# Mutations in an antibody Fv against human protocadherin-15

The target was a cadherin domain of human protocadherin-15.

Target sequence: PATIVAIDEESRNGTILVDNMLIKGTAGGPDPTIELSLKDNVDYWVLMDPVKQMLFLNSTGRVLDRDPPMNIHSIVVQVQCINKKVGTIIYHEVRIVVRDRNDNSPTF

Starting Fv, numbered sequentially along each chain: VH: EVQLVQSGPELKKPGASVKVSCKASGYTFTSYKINWVRQAPGQGLEWMGWIKTDTGEPTYADDFKGRFVFSLDTSVSTAYLQISSLKAEDTAVYYCERDNGHDNWGQGTLVTVSS VL: DIQVTQSPSSLSASVGDRVTITCITSTDIPPFLNWYQQKPGKVPKLLISGTHYLWPGVPSRFSGSGSGTDFTLTISSLQPEDVATYYCLQLPTSRLTFGQGTKVEIK

Computed backbone of the complex, before any changes:
Amino acid sequence: PATIVAIDEESRNGTILVDNMLIKGTAGGPDPTIELSLKDNVDYWVLMDPVKQMLFLNSTGRVLDRDPPMNIHSIVVQVQCINKKVGTIIYHEVRIVVRDRNDNSPTF
Amino acid sequence: EVQLVQSGPELKKPGASVKVSCKASGYTFTSYKINWVRQAPGQGLEWMGWIKTDTGEPTYADDFKGRFVFSLDTSVSTAYLQISSLKAEDTAVYYCERDNGHDNWGQGTLVTVSS
Amino acid sequence: DIQVTQSPSSLSASVGDRVTITCITSTDIPPFLNWYQQKPGKVPKLLISGTHYLWPGVPSRFSGSGSGTDFTLTISSLQPEDVATYYCLQLPTSRLTFGQGTKVEIK
């Protein structure tokens, strides 16, 4: 099943997208039972901490923007989970919907 | 292809000023901040701050609040570092870097300050 | 204020040795930590992005790991061309912080 989260455009770098993916098993560290990785992570907009099972917005050095030239209205990534014991592979889709930021920019 | 091309080396006397340029190409200049990084001879890398290229708003690391000024000319996709009242300890290589966690560094500009 | 402590400051190892370089952050951070290699007179070169991601074109003997406050760069089998200074870079939302650097030499 897909995880759907919403985030405003221009959100801060490091904004938490998913606080816990709740995937069964332990990834990373000295004795992992699963291996987690991101697939289809276009332009590296998502950063994963596999130990904590967290996803973060990676807007390092740039601003997430719905408007041209970026035109980013959503970000979709696949979290690949490999069971290290049996080798089965499961994909969890994460969809990030980018909302238009309602701000009070000065008009002149 | 993303490129950051910096101005050539500078030899200056104490008390003078210098302006280092960093011309960007291969991407939308105003979509990415520009970092400035200093490396004194034989020393490590030291973050000086960044400038938002869409607004021109600079952020300076604490040790660089004062004589160091970041600026832009977006019409030519260029960022500038100006250092006033130069001191011998300002002798260093100065790098510009486009900060997105990728490998986009200028080639560095050596500024030498000697009496 | 986030502090980054990189260790060791220098090391000397034989070709083929496993080399480990560590960066410790003063607070728990998202894994926004990059590793760079710098040879004398050259610009820094990205090796590992976002703690874990081997940058394209970088030899597979390089790897990164970590979570929380403890981050490592590992060279599984040191080669002569790996003689360089290595830096971690923490990419927080409000500032960037380099580690102090680790000079790697061949015995």

None of these binders was made or assayed; all structures and effects on binding are computed predictions.

## Light-chain L91I

Light-chain L91, in CDR-L3, packed against target T60. Replacing it with isoleucine gave higher predicted affinity, and the variant became the parent. I91 touched the same residue, so the contacts did not explain the gain, although branching nearer the backbone may have improved the fit.

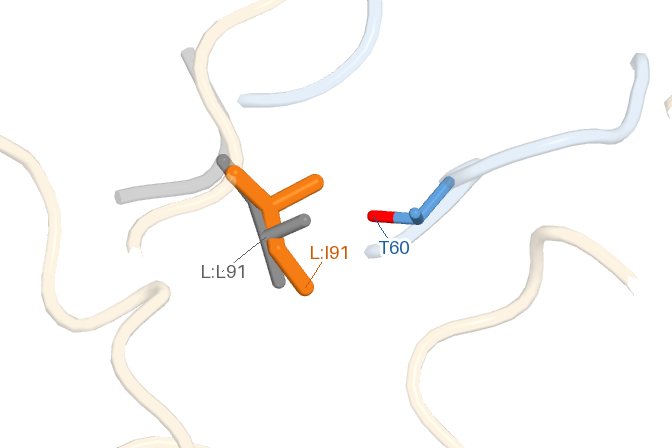
Light-chain L91I beside target T60, with the old side chain gray, the new one orange and target residues blue. Throughout, dashed lines are the polar contacts of just the one model drawn; the text goes by what most predictions agree on, which may be fewer bonds.

## Light-chain P92F

The neighboring light-chain P92 had no stable contact with the target. With phenylalanine there, predicted affinity was higher, and the mutation was carried forward. The backbones of light-chain F92 and I91 both formed hydrogen bonds to target N13, while a salt bridge between light-chain D28 and target K52 was lost. Exchanging the constrained proline for an aromatic residue may have helped the loop settle against N13.

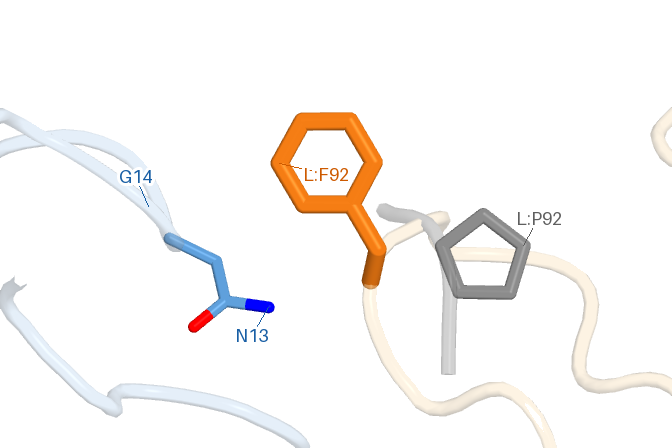
Light-chain P92F with target N13 and G14.

## Heavy-chain K52R

Heavy-chain K52, in CDR-H2, made no persistent target contact. Arginine preserved its charge, yet predicted affinity was much lower, and the parent was retained. R52 did not engage the target either, and the contacts left the loss unexplained.

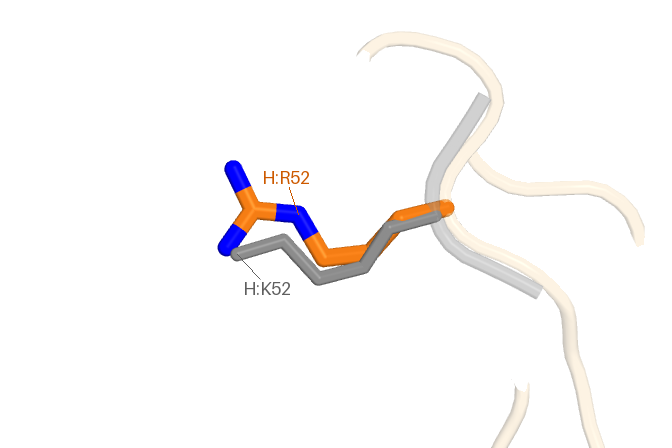
Heavy-chain K52R, with no target residue near enough to be shown.

## Heavy-chain S31R

In CDR-H1, heavy-chain S31 only grazed target G61, R62, V63, P69 and M70. The arginine variant had much lower predicted affinity and was discarded. R31 reached target M70, but heavy-chain T28 lost its packing on target P69. A long cationic side chain may have been hard to accommodate near target R62.

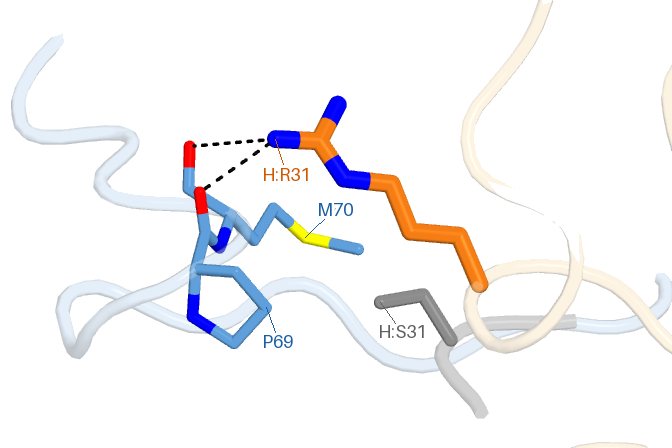
Heavy-chain S31R with target P69 and M70.

## Light-chain G50L

Light-chain G50, in CDR-L2, made marginal contact with target L47. Leucine left predicted affinity far below that of the parent. Although L50 packed against target L47, heavy-chain T28 and K33 lost their packing on target P69 and G61, respectively. The added bulk may have shifted the Fv on the target.

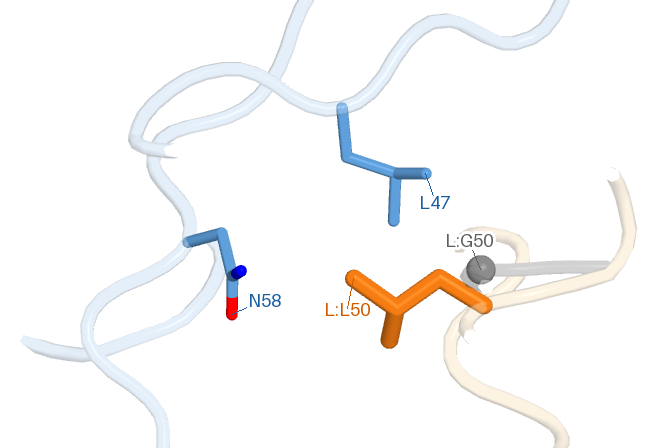
Light-chain G50L with target L47 and N58.

## Light-chain P31K

Light-chain P31, in CDR-L1, rested against target D49 and F56. Predicted affinity was much lower with lysine, so the proline stayed. The variant could not be placed reliably on the target, leaving its contacts unknown. Proline's compact ring and rigid backbone may have mattered more than any charge pairing with D49.

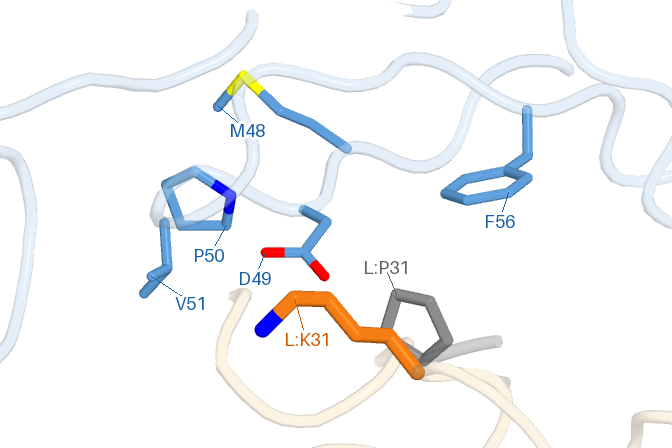
Light-chain P31K, superimposed on the parent's pose, with target M48, D49, P50, V51 and F56.

## Heavy-chain Y32F

Heavy-chain Y32, in CDR-H1, lay against target R62. Removing its hydroxyl gave a much lower predicted affinity, and tyrosine was kept. F32 still packed on R62, so the contacts did not account for the loss. The hydroxyl may have suited the polar surroundings, although no hydrogen bond from it to the target was identified.

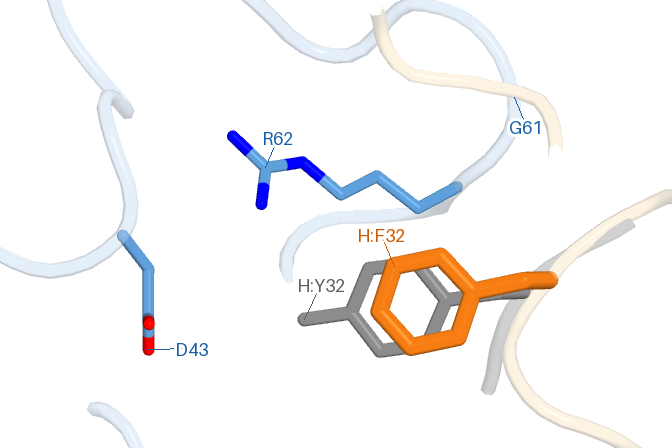
Heavy-chain Y32F with target D43, G61 and R62.

## Light-chain G50E

Here glutamate replaced light-chain G50, the glycine that brushed target L47. Predicted affinity was far lower than the parent's. E50 packed on L47 and hydrogen-bonded to target N58, but the light-chain I91 bond to target N13 and the heavy-chain T28 contact with target P69 disappeared. Both a hydrophobic and an acidic replacement had fared badly, suggesting a need for glycine's small size or backbone freedom.

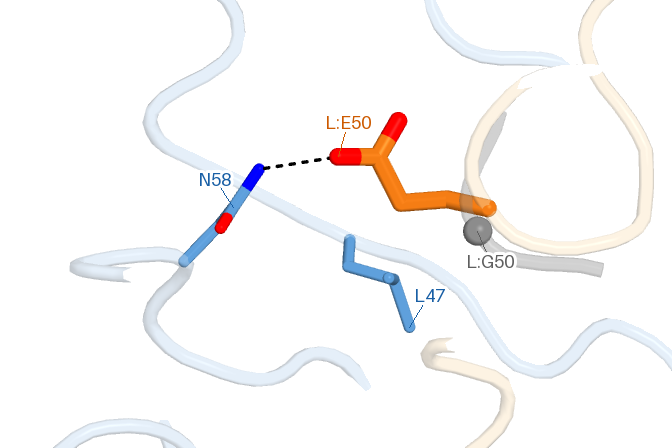
Light-chain G50E with target L47 and N58.

## Light-chain F32L

Light-chain F32, in CDR-L1, spanned target N13, G14, L47, F56, L57 and N58. The leucine variant showed lower predicted affinity and was not retained. L32 touched only L47 and N58, so a broad, flat ring was probably needed to cover this patch.

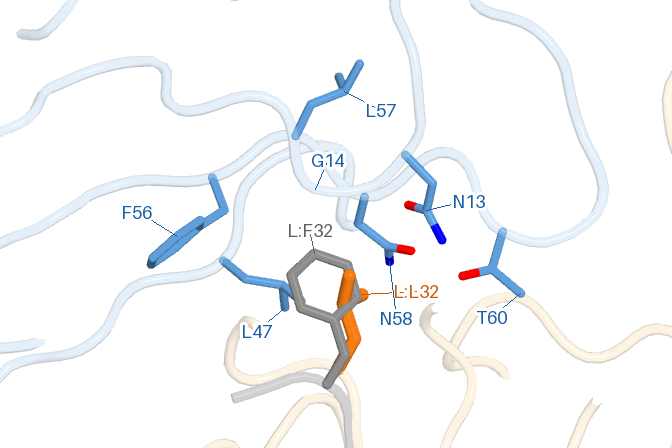
Light-chain F32L with target N13, G14, L47, F56, L57, N58 and T60.

## Heavy-chain N100L

In the parent, heavy-chain N100 of CDR-H3 packed against target T60. Leucine resulted in lower predicted affinity, and the parent stood. L100 held no stable target contact, suggesting that the polar asparagine better suited the threonine or the shape of this short loop.

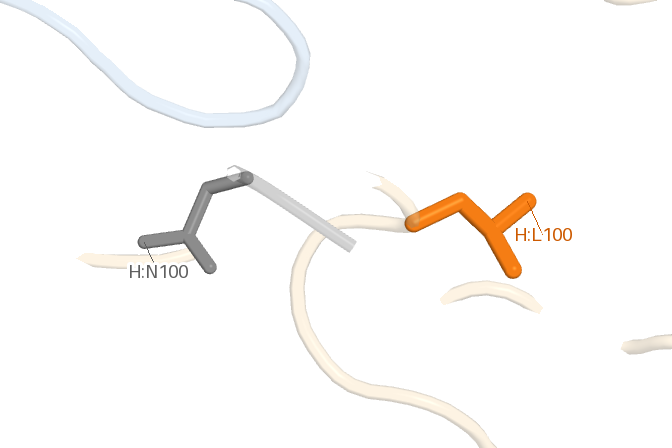
Heavy-chain N100L, with the parent superimposed on the variant's pose and no target residue close enough to draw.

## Light-chain H52Y

Light-chain H52, in CDR-L2, contacted target P50. Tyrosine brought higher predicted affinity, and this variant became the parent. Y52 packed on both target P50 and V51, and heavy-chain D99 regained a backbone hydrogen bond with target G61. The larger ring probably covered the nonpolar P50–V51 loop more fully.

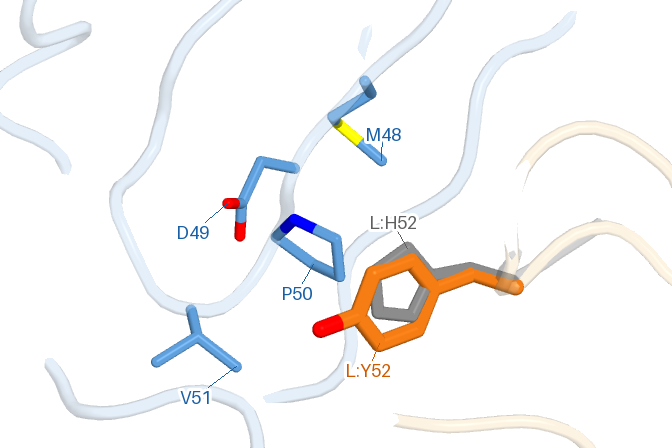
Light-chain H52Y with target M48, D49, P50 and V51.

## Light-chain P30F

Light-chain P30, in CDR-L1, sat against target F56. Predicted affinity was much lower for the phenylalanine variant, which was set aside. F30 packed on target D49 instead of F56, while light-chain P31 lost D49 and light-chain I91 lost its packing on target T60. The consecutive prolines may have held CDR-L1 in a shape that fitted this surface.

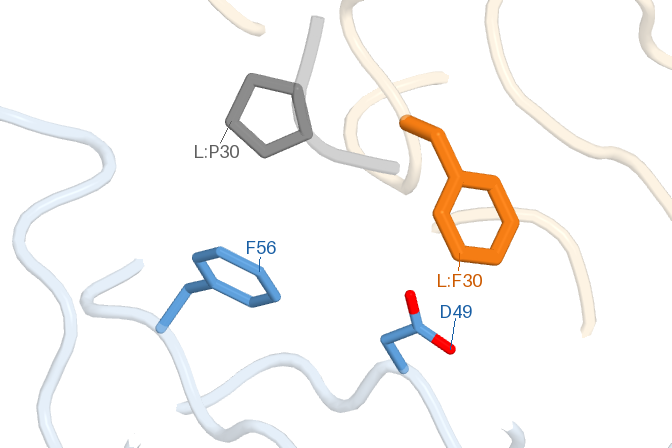
Light-chain P30F with target D49 and F56.

## Light-chain W55H

Light-chain W55, in CDR-L2, packed against target Y44. With histidine, the variant was predicted to have much lower affinity, and tryptophan was kept. H55 scarcely reached Y44, and light-chain Y53 also lost its packing there. The large indole probably supported an aromatic cluster that a smaller, more polar ring could not.

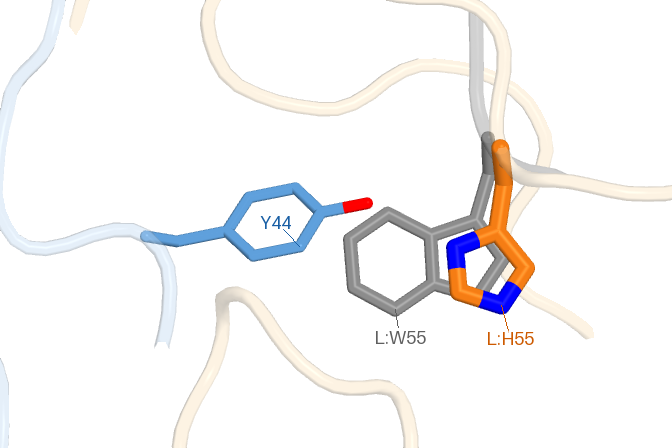
Light-chain W55H with target Y44.

## Light-chain F92Y

Light-chain F92 bonded to target N13 through its backbone. Tyrosine left predicted affinity essentially unchanged, and the parent was kept. Y92 made the same hydrogen bond, and its hydroxyl appeared to add little.

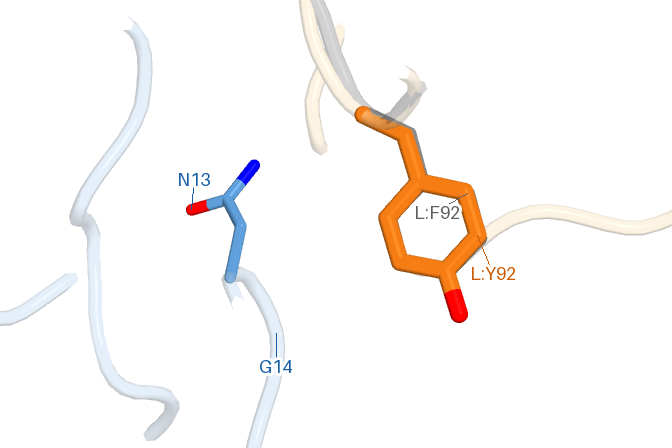
Light-chain F92Y with target N13 and G14.

## Heavy-chain Y32S

Serine replaced heavy-chain Y32, whose ring lay on target R62. The result was much lower predicted affinity, and the mutation was dropped. S32 left R62 and only skimmed target G61, while heavy-chain T28 and H102 lost target P69 and Y44, respectively. Together with Y32F, this suggested that the site needed both the ring and its hydroxyl.

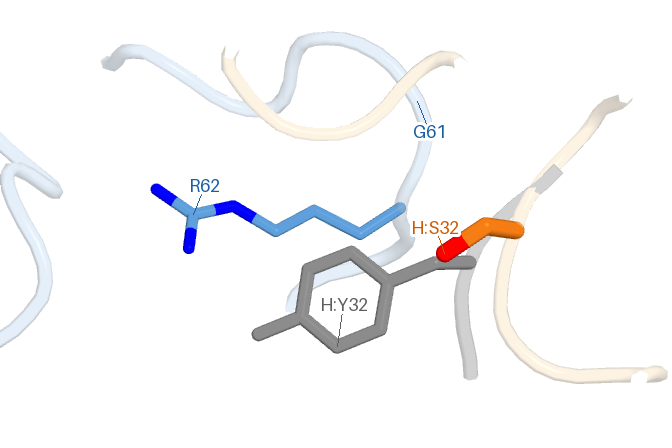
Heavy-chain Y32S with target G61 and R62.

## Light-chain F92V

Valine was substituted for light-chain F92, the backbone partner of target N13. Predicted affinity was far lower, so phenylalanine remained. V92 preserved the hydrogen bond, and the salt bridge from light-chain D28 to target K52 returned without rescuing the variant. Since tyrosine was tolerated while proline and valine did worse, an aromatic ring probably mattered beyond the backbone bond.

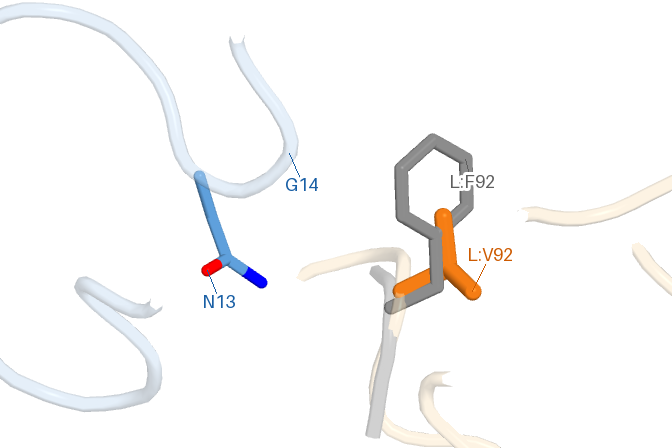
Light-chain F92V with target N13 and G14.

## Heavy-chain D99A

Heavy-chain D99, in CDR-H3, packed on target G61 and shared a backbone-to-backbone hydrogen bond with it. Predicted affinity was higher with alanine, and the variant became the parent. A99 only lightly touched target T60 and G61, but heavy-chain W50 now packed on G61. Removing a carboxylate that had no salt-bridge partner on the target may have reduced the cost of shedding water.

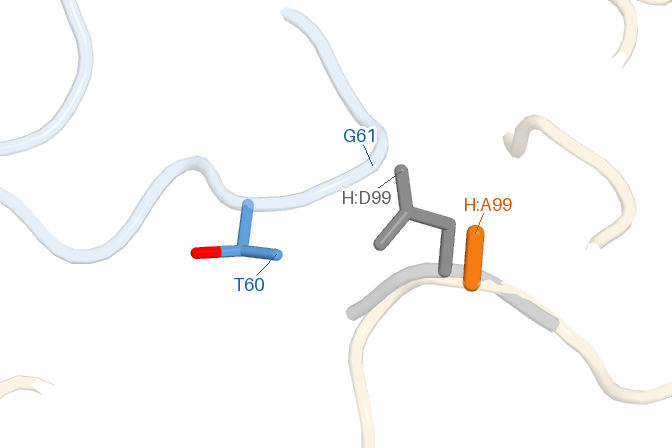
Heavy-chain D99A with target T60 and G61.

## Light-chain F92Y in the D99A parent

In this parent, light-chain F92 packed on target G14 as well as bonding to target N13. Tyrosine made no appreciable difference to predicted affinity and was not adopted. Y92 kept the backbone bond but not the G14 packing, and the two rings again seemed interchangeable.

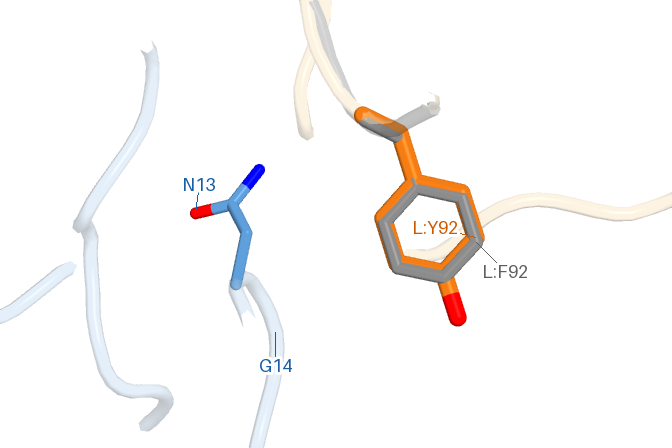
Light-chain F92Y in the D99A parent, with target N13 and G14.

## Final design and target preferences

The best design combined light-chain L91I + P92F + H52Y with heavy-chain D99A. Its predicted affinity was much higher than that of the starting Fv, and its interface was modelled with confidence.

Final Fv: VH: EVQLVQSGPELKKPGASVKVSCKASGYTFTSYKINWVRQAPGQGLEWMGWIKTDTGEPTYADDFKGRFVFSLDTSVSTAYLQISSLKAEDTAVYYCERANGHDNWGQGTLVTVSS VL: DIQVTQSPSSLSASVGDRVTITCITSTDIPPFLNWYQQKPGKVPKLLISGTYYLWPGVPSRFSGSGSGTDFTLTISSLQPEDVATYYCLQIFTSRLTFGQGTKVEIK

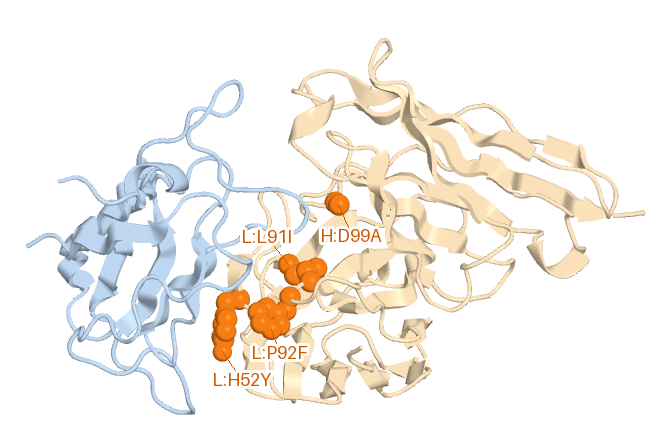
The final complex, with the target pale blue, the binder pale orange and side chains that differ from the start as orange spheres.

The predictions favored aromatic coverage of the target. On the light chain, this meant F32 across target N13, G14, L47, F56 and N58, Y52 on target D49–V51, W55 on target Y44, and phenylalanine or tyrosine at position 92 beside target N13. Light-chain P30 and P31 were preferred against target F56, as was I91, whose backbone bonded to target N13 and T60.

Around target T60–R62, the predictions favored a complete tyrosine at heavy-chain 32, a small, uncharged alanine at heavy-chain 99, and asparagine over leucine at heavy-chain 100. The heavy-chain K33 backbone remained hydrogen-bonded to target G61.

They disfavored shrinking the aromatic residues, replacing the CDR-L1 prolines, adding bulk at light-chain G50, and placing arginine at heavy-chain 31 or 52. A new contact or salt bridge was not enough to raise predicted affinity, particularly when packing elsewhere was lost.